Tuning a nanobody against a BLUF domain-containing protein

A tyrosine in a loop is the only aromatic residue at this site on a BLUF domain-containing protein from Aureimonas glaciei. The site also takes in a helix bearing both nonpolar and charged side chains, and a stretch rich in acidic residues. All structures here are models, and every verdict on binding is a prediction drawn from them, with nothing measured.

Target sequence: MPIRIVYASQVCPYVGRQEMHAIVSLADESNRRDGITGVVAFDEFQVIQVLEGPRDVVEALYDRILKDDRDEGILTLQKHEIETARFPDWTMIERPIADVLMLINDLI

Starting nanobody (VHH) sequence: EVQLVESGGGLVQAGGSLRLSCVASGIIIDDHILAWYRQPPGNERDWVATILGDRSKAADSVKGRFTVSRDNAKNTLYLQMNSLEPEDTATYYCWDRNRKIWGQGTLVTVSS

Here is the predicted structure of the unmutated complex.
Amino acid sequence: MPIRIVYASQVCPYVGRQEMHAIVSLADESNRRDGITGVVAFDEFQVIQVLEGPRDVVEALYDRILKDDRDEGILTLQKHEIETARFPDWTMIERPIADVLMLINDLI
Amino acid sequence: EVQLVESGGGLVQAGGSLRLSCVASGIIIDDHILAWYRQPPGNERDWVATILGDRSKAADSVKGRFTVSRDNAKNTLYLQMNSLEPEDTATYYCWDRNRKIWGQGTLVTVSS
Repeated sequence: MPIRIVYASQVCPYVGRQEMHAIVSLADESNRRDGITGVVAFDEFQVIQVLEGPRDVVEALYDRILKDDRDEGILTLQKHEIETARFPDWTMIERPIADVLMLINDLI
Repeated sequence: EVQLVESGGGLVQAGGSLRLSCVASGIIIDDHILAWYRQPPGNERDWVATILGDRSKAADSVKGRFTVSRDNAKNTLYLQMNSLEPEDTATYYCWDRNRKIWGQGTLVTVSS
């Protein structure tokens, strides 16, 4: 029973663009093993992320994010059971924020 | 008390090598995202390298010269620095992304 979680958060002030690319790349391999797909977008100030996959693994990942990153202004935008993944070909890939907002416009 | 303590800094000639250590206490770092940063004199703190599990990425400026690694049994993060250049002079900090804690730093000075 797959679910989708969409959330927004703030970028840590001292985390640069190059480090964010590294973190996304490193997390992508772990998420592929767990069947988690989605998209991530960020700029200087904010992150928007979509996580899709099996309920148990997506919820566990999100609970960890909420715990570890509680001071990053995390705002849950959506948490829904889904029939099919909207982003089945993507794992934790970087995208421009405008592209991600266009892709999620009809999901929220 | 939870803390990260860096060591291994010092004065080294250009072309030389150093190995930095960051020992964690009060936490277990096994599956944490860990990183090294450096702050050159008079400049902002710059990212050096990040490790998750046994996979790592490094900034372009140090790629091929610096290697980050971890020893979970010793609860320790390492930075092997080879082919050091005067531009590598900085205070080096370890960072635990999961806990949002910094070490106190260790100074590396590379002389020409």

Residues are numbered sequentially along each chain, without an antibody numbering scheme. Each design makes substitutions in the parent, the best binder so far, and is compared with it. The starting nanobody cannot be placed reliably on the target.

The first design, D31E/R55K, is disfavored by the calculation. Both substitutions keep their charge, lengthening an acid in CDR1 and exchanging arginine for lysine in CDR2. Neither parent nor variant has a dependable pose, so contacts cannot explain the drop.

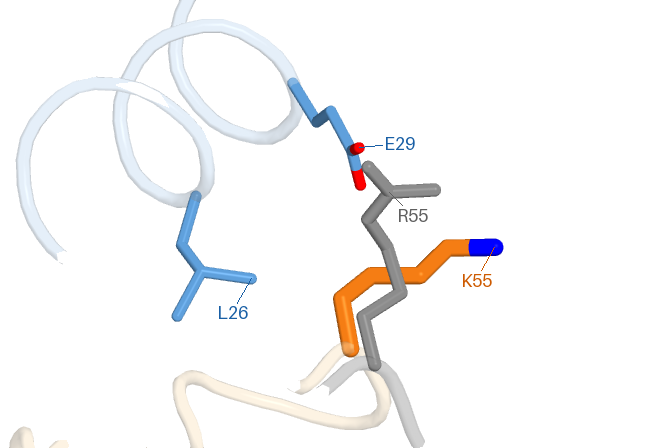
R55K near target Leu26 and Glu29, with the old side chain gray, the new one orange and target residues blue, as in all close-ups. In every panel, a dashed line is a polar contact in that particular model; some don't hold up in repeat predictions, and the text doesn't count them.

D31N/A59V leaves predicted affinity about the same. The neutral Asn31 in CDR1 finds no lasting partner, and Val59 in CDR2 only grazes target Gln18. Neither offers much to the interface, and the starting sequence remains the parent.

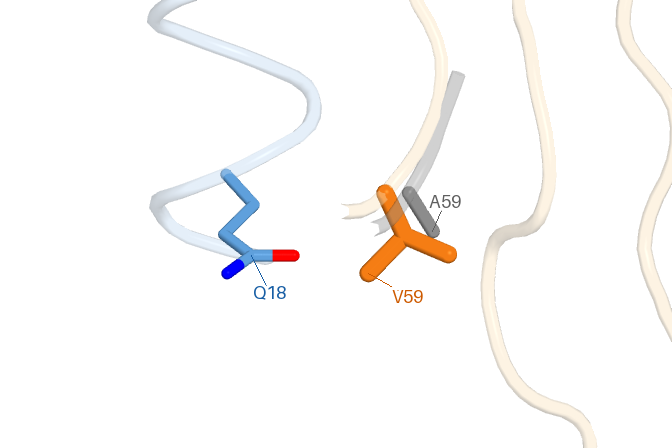
A59V beside target Gln18.

I33R, in CDR1, is predicted to strengthen binding. The binder now has a credible pose, with its Arg33 lying against target Ile23. Arginine has a nonpolar stem that can cover such a side chain, and its positive tip may suit this acidic site. This design becomes the parent.

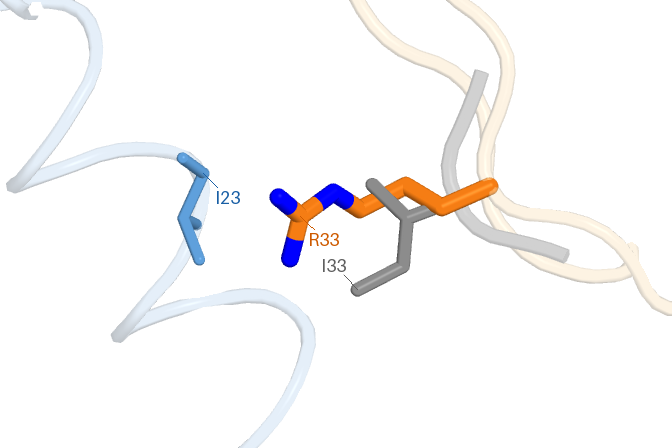
I33R beside target Ile23.

With R33G/K100S, predicted affinity is far lower, and the pose becomes uncertain. Glycine removes the side chain that met target Ile23. Serine is too short and lacks the charge to stand in for Lys100 of CDR3, which hydrogen-bonded to the backbone of target Asp68 and formed a salt bridge with Asp71. Either loss could be responsible.

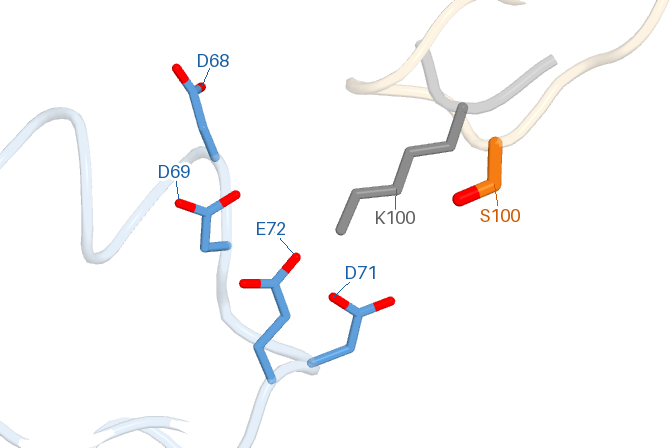
K100S laid onto the parent's pose, near target Asp68, Asp69, Asp71 and Glu72.

L52M/R55G, both in CDR2, outperforms the parent in silico. Leu52 rested on target Leu26, and the longer, flexible methionine reaches Ala27 as well. Glycine gives up the salt bridge from Arg55 to target Glu29, but also removes a positive charge close to the target's own Arg33. Better nonpolar coverage or less repulsion could explain the gain, and both substitutions are kept.

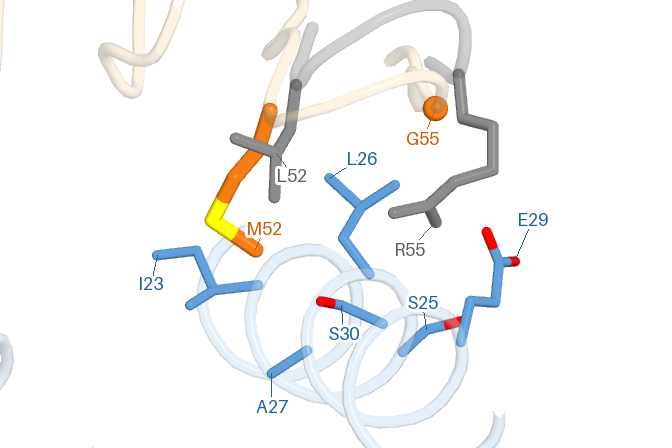
L52M and R55G along target Ile23, Leu26, Ala27 and Glu29.

R33Y/A58N/A59L is expected to hurt. Tyr33 maintains contact with target Ile23 and adds a hydrogen bond to Glu19, while Asn58 and Leu59 in CDR2 contribute little. Binder Lys57 gains a hydrogen bond to target Ser25. However, binder Tyr37 loses its packing against target Glu19, Met52 leaves target Ala27, and Lys100 loses its salt bridge to target Asp71. These losses apparently outweigh the new bonds.

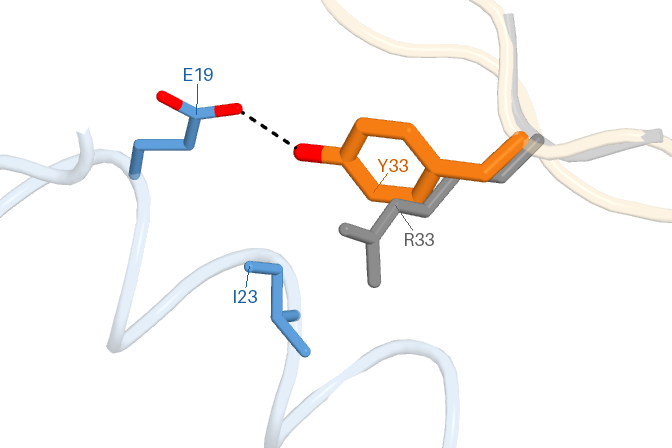
R33Y with target Glu19 and Ile23.

A35H alone is strongly disfavored by the calculation. Ala35 in CDR1 had no regular contact with the target, and with histidine there the complex can no longer be modeled with confidence. The ring may be hard to accommodate in this parent's arrangement, though no contact shows why.

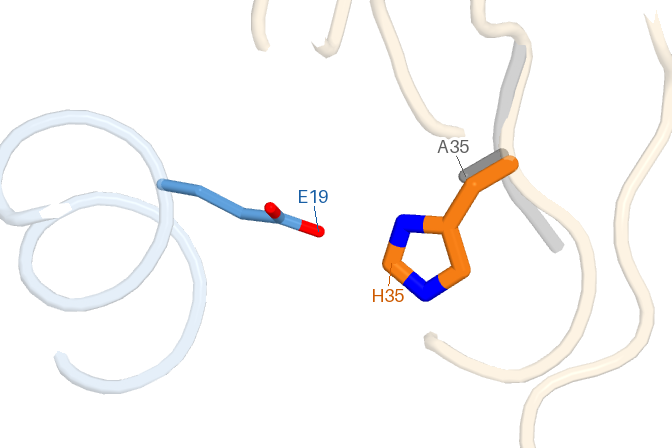
A35H laid onto the parent's pose, near target Glu19.

G53D/R97M is also predicted to weaken binding greatly, leaving no trustworthy pose. Methionine cannot maintain the salt bridge from Arg97 in CDR3 to target Asp69. Gly53 in CDR2 had no steady partner, but aspartate there restricts the backbone and adds negative charge to a binder facing an acidic surface. The two effects cannot be separated.

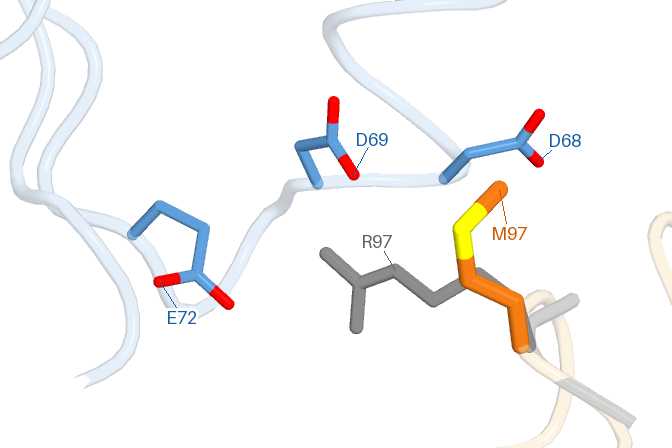
R97M laid onto the parent's pose, near target Asp68, Asp69 and Glu72.

For A35H/G55R/R97M, predicted affinity is higher. The pose shifts, and Met97 settles against target Cys12, Val15 and Ile23, a nonpolar patch well suited to methionine. His35 also meets Ile23. Binder Arg33 leaves that residue to hydrogen-bond with the backbone of target Asp68 and take over the salt bridge to Asp69. The restored Arg55 lies against target Glu29 and Ser30 and pairs with the glutamate, although it again sits near target Arg33. Binder Tyr37 gains a hydrogen bond to the backbone of target Tyr14, while binder Asp60 lets go of target Gln18.

All three substitutions pass into the new parent. Two of them appeared in strongly disfavored designs, so a side chain's value seems to depend on its neighbors and on the pose they allow.

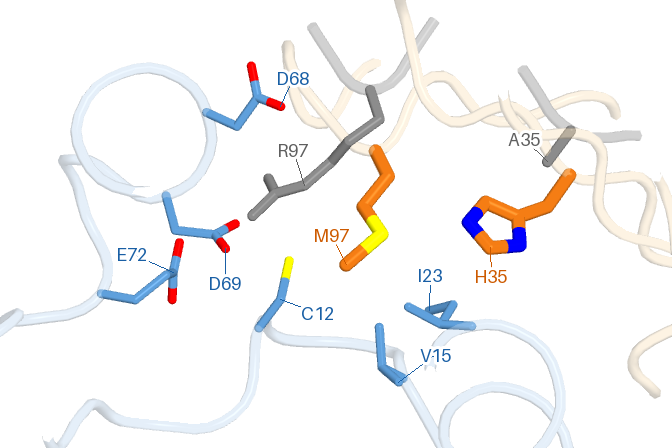
R97M and A35H with target Cys12, Val15, Ile23 and Asp69.

R33A/N98K underperforms badly in silico, and the pose is no longer well defined. Alanine removes the links from binder Arg33 to target Asp68 and Asp69, and lysine replaces Asn98 of CDR3, which hydrogen-bonded to Asp68. A positive charge elsewhere near the acids does not rescue the design, suggesting that placement matters as well as charge.

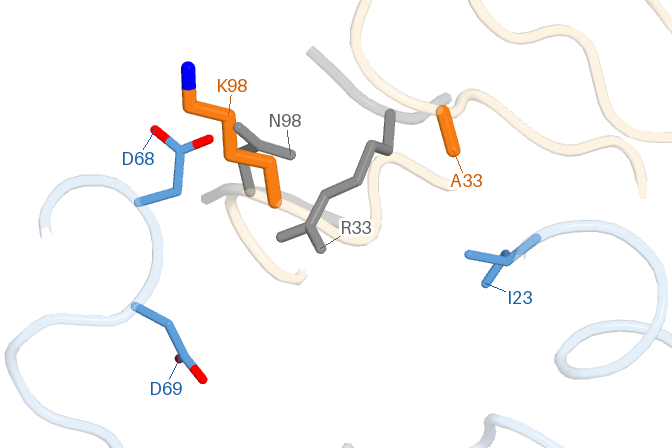
N98K and R33A near target Ile23, Asp68 and Asp69.

R33Q/R55G/S56E is expected to hurt considerably. Neutral Gln33 drops the contacts with target Asp68 and Asp69 and merely brushes Ile23. Gly55 forfeits the salt bridge to target Glu29, and Glu56 in CDR2, like the serine before it, hardly reaches target Leu26. Binder Lys100 picks up target Asp69 and Asn98 leans on target Asp68, but Lys57 and Trp95 lose their packing against target Ser25 and Tyr14, respectively.

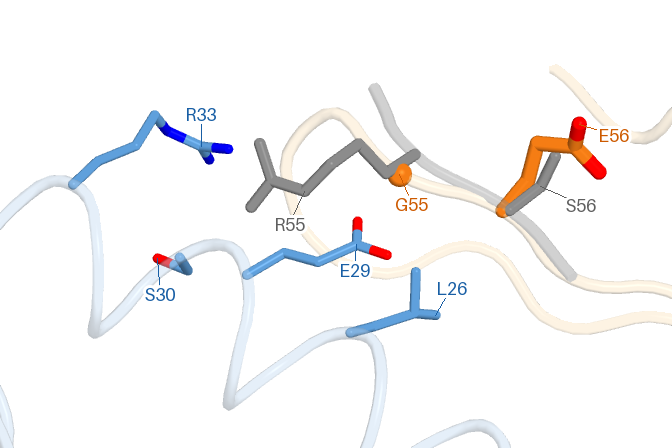
R55G and S56E near target Leu26, Glu29, Ser30 and Arg33.

Predicted affinity falls steeply with R33I/R55L. Ile33 finds no stable contact. Leu55 still covers target Glu29 and Ser30 but cannot form a salt bridge. Binder Asp54 now pairs with target Arg33, yet Met52 loses target Ile23 and Lys100 loses target Asp71. Nonpolar side chains seem a poor exchange for arginines that both paired with acids.

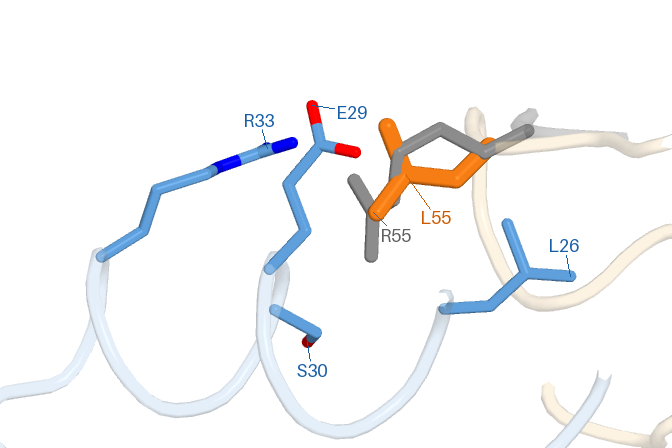
R55L among target Leu26, Glu29, Ser30 and Arg33.

The calculation heavily disfavors D31R/R33H/K57R, which yields no convincing pose. Asp31 had no steady partner, whereas Lys57 in CDR2 lay across target Ala22, Ser25 and Leu26 and paired with Glu29. Histidine at binder position 33 is shorter than arginine and mostly uncharged, so it probably cannot hold target Asp69. The individual effects remain unresolved.

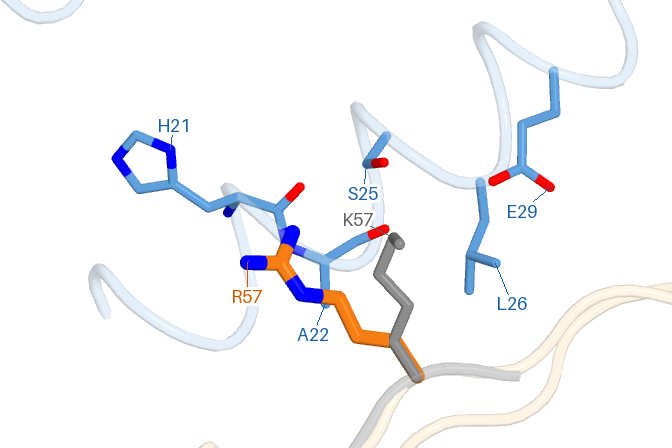
K57R laid onto the parent's pose, near target Ala22, Ser25, Leu26 and Glu29.

R33I/M97R is predicted to weaken binding sharply. Returning both positions to their starting residues leaves the binder without a reliable placement. It removes the arginine that held target Asp68 and Asp69, and puts a charge where methionine fitted against target Cys12, Val15 and Ile23. Both changes plausibly undermine the shifted pose.

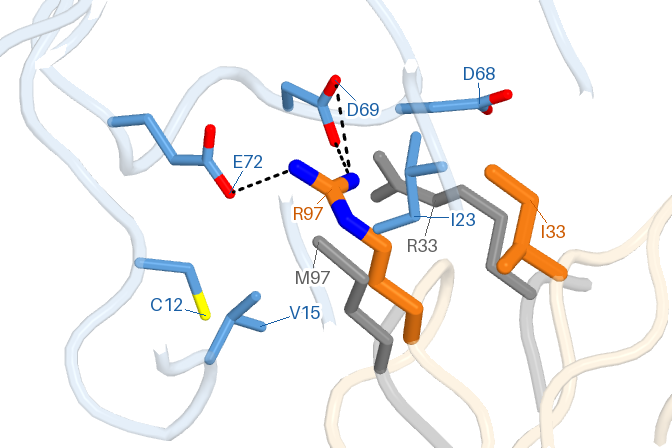
M97R and R33I near target Cys12, Val15, Ile23, Asp68 and Asp69.

T50V/K57R, both in CDR2, is favored by the calculation. Arg57 retains the contacts with target Ala22 and Leu26 and the salt bridge to Glu29, and its branched tip now hydrogen-bonds to Ser25. Valine swaps the threonine hydroxyl for a methyl group but remains only lightly in touch with the target helix. Binder His35 moves from target Ile23 to Glu19. The added hydrogen bond is a plausible source of the gain, though neither substitution is tested alone. Both are carried forward.

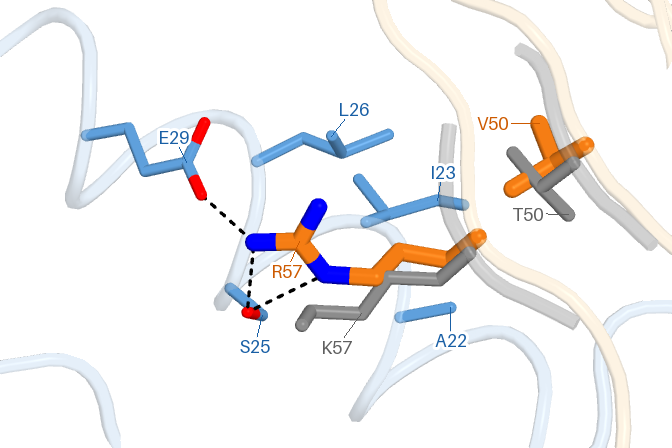
K57R and T50V along target Ala22, Ile23, Ser25, Leu26 and Glu29.

With R33H/S56G, predicted affinity is much lower and confidence in the pose is lost. Ser56 had only glancing contact with target Leu26, although glycine could loosen CDR2. The likelier cause is the loss of binder Arg33 and its hold on target Asp68 and Asp69.

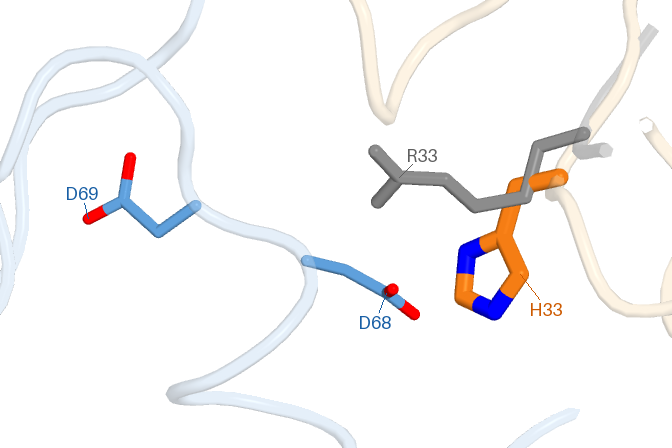
R33H near target Asp68 and Asp69.

R33E/R55G/A59G underperforms by a wide margin in silico. The pose shifts, with the oppositely charged Glu33 pairing with target Arg70 in place of Asp69. Gly55 gives up target Glu29, and Gly59, like alanine, just skims target Gln18. Binder Asp60 regains target Gln18 and Met97 meets target Arg70, but Tyr37 loses its bond to target Tyr14 and its packing against Glu19, and Trp95 leaves target Cys12. A new salt bridge does not appear to repay this much disruption.

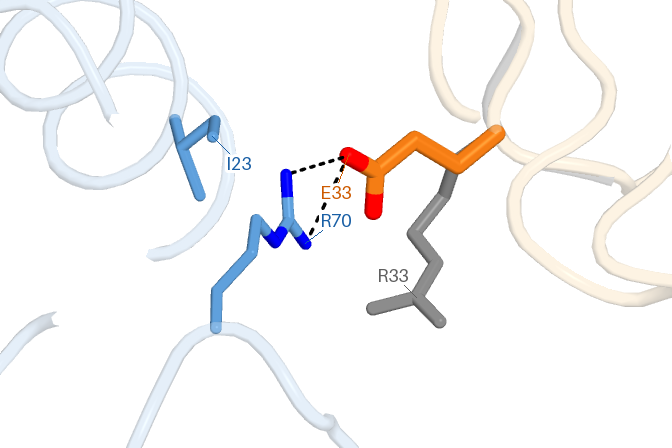
R33E with target Ile23 and Arg70, the parent binder laid onto the new pose.

The best design overall carries I33R/A35H/T50V/L52M/K57R/R97M. Its predicted affinity is far higher than that of the starting nanobody, and its interface is modeled with confidence.

Final nanobody sequence: EVQLVESGGGLVQAGGSLRLSCVASGIIIDDHRLHWYRQPPGNERDWVAVIMGDRSRAADSVKGRFTVSRDNAKNTLYLQMNSLEPEDTATYYCWDMNRKIWGQGTLVTVSS

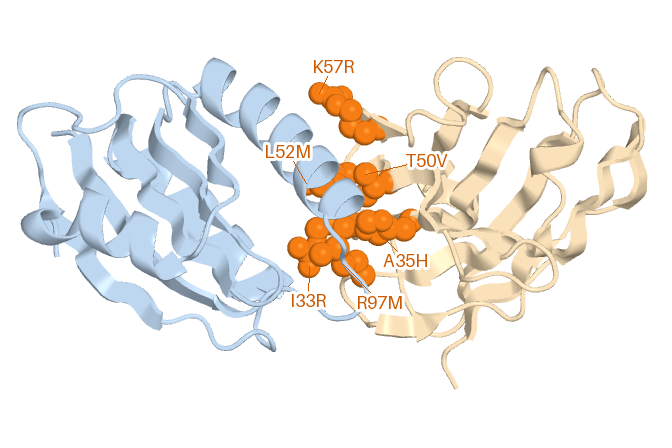
The whole final complex, with the target pale blue, the binder pale orange and the side chains that differ from the start as orange spheres.

The predictions favor a binder that meets the target's acidic stretch with well-placed positive and polar groups. Arginine at binder position 33 has the strongest support: it helps on its own and ends up holding target Asp68 and Asp69. Binder Asn98 also bonds to Asp68, Lys100 pairs with target Asp71 and Glu72, and Asp31 reaches target Arg64 and Lys67.

The target's nonpolar surface favors flexible hydrophobic and aromatic partners. Binder Met97 covers target Cys12, Val15 and Ile23, and Met52 covers target Ile23 and Leu26. Binder Trp95 and the framework residues Trp102 and Tyr37 gather around target Tyr14, while His35, Tyr37 and framework Trp47 meet target Glu19. Further along the helix, arginine at binder position 57 suits target Ser25 and Glu29. Arg55 also pairs with Glu29, though an earlier parent improved with glycine there.

The predictions argue most consistently against replacing binder Arg33, since every design that does so fares worse, albeit always alongside other substitutions. They also caution against removing the charge of Lys100, returning a charge to position 97 in the final pose, or assuming that a residue such as His35 will be favored without the neighbors that accompany it here.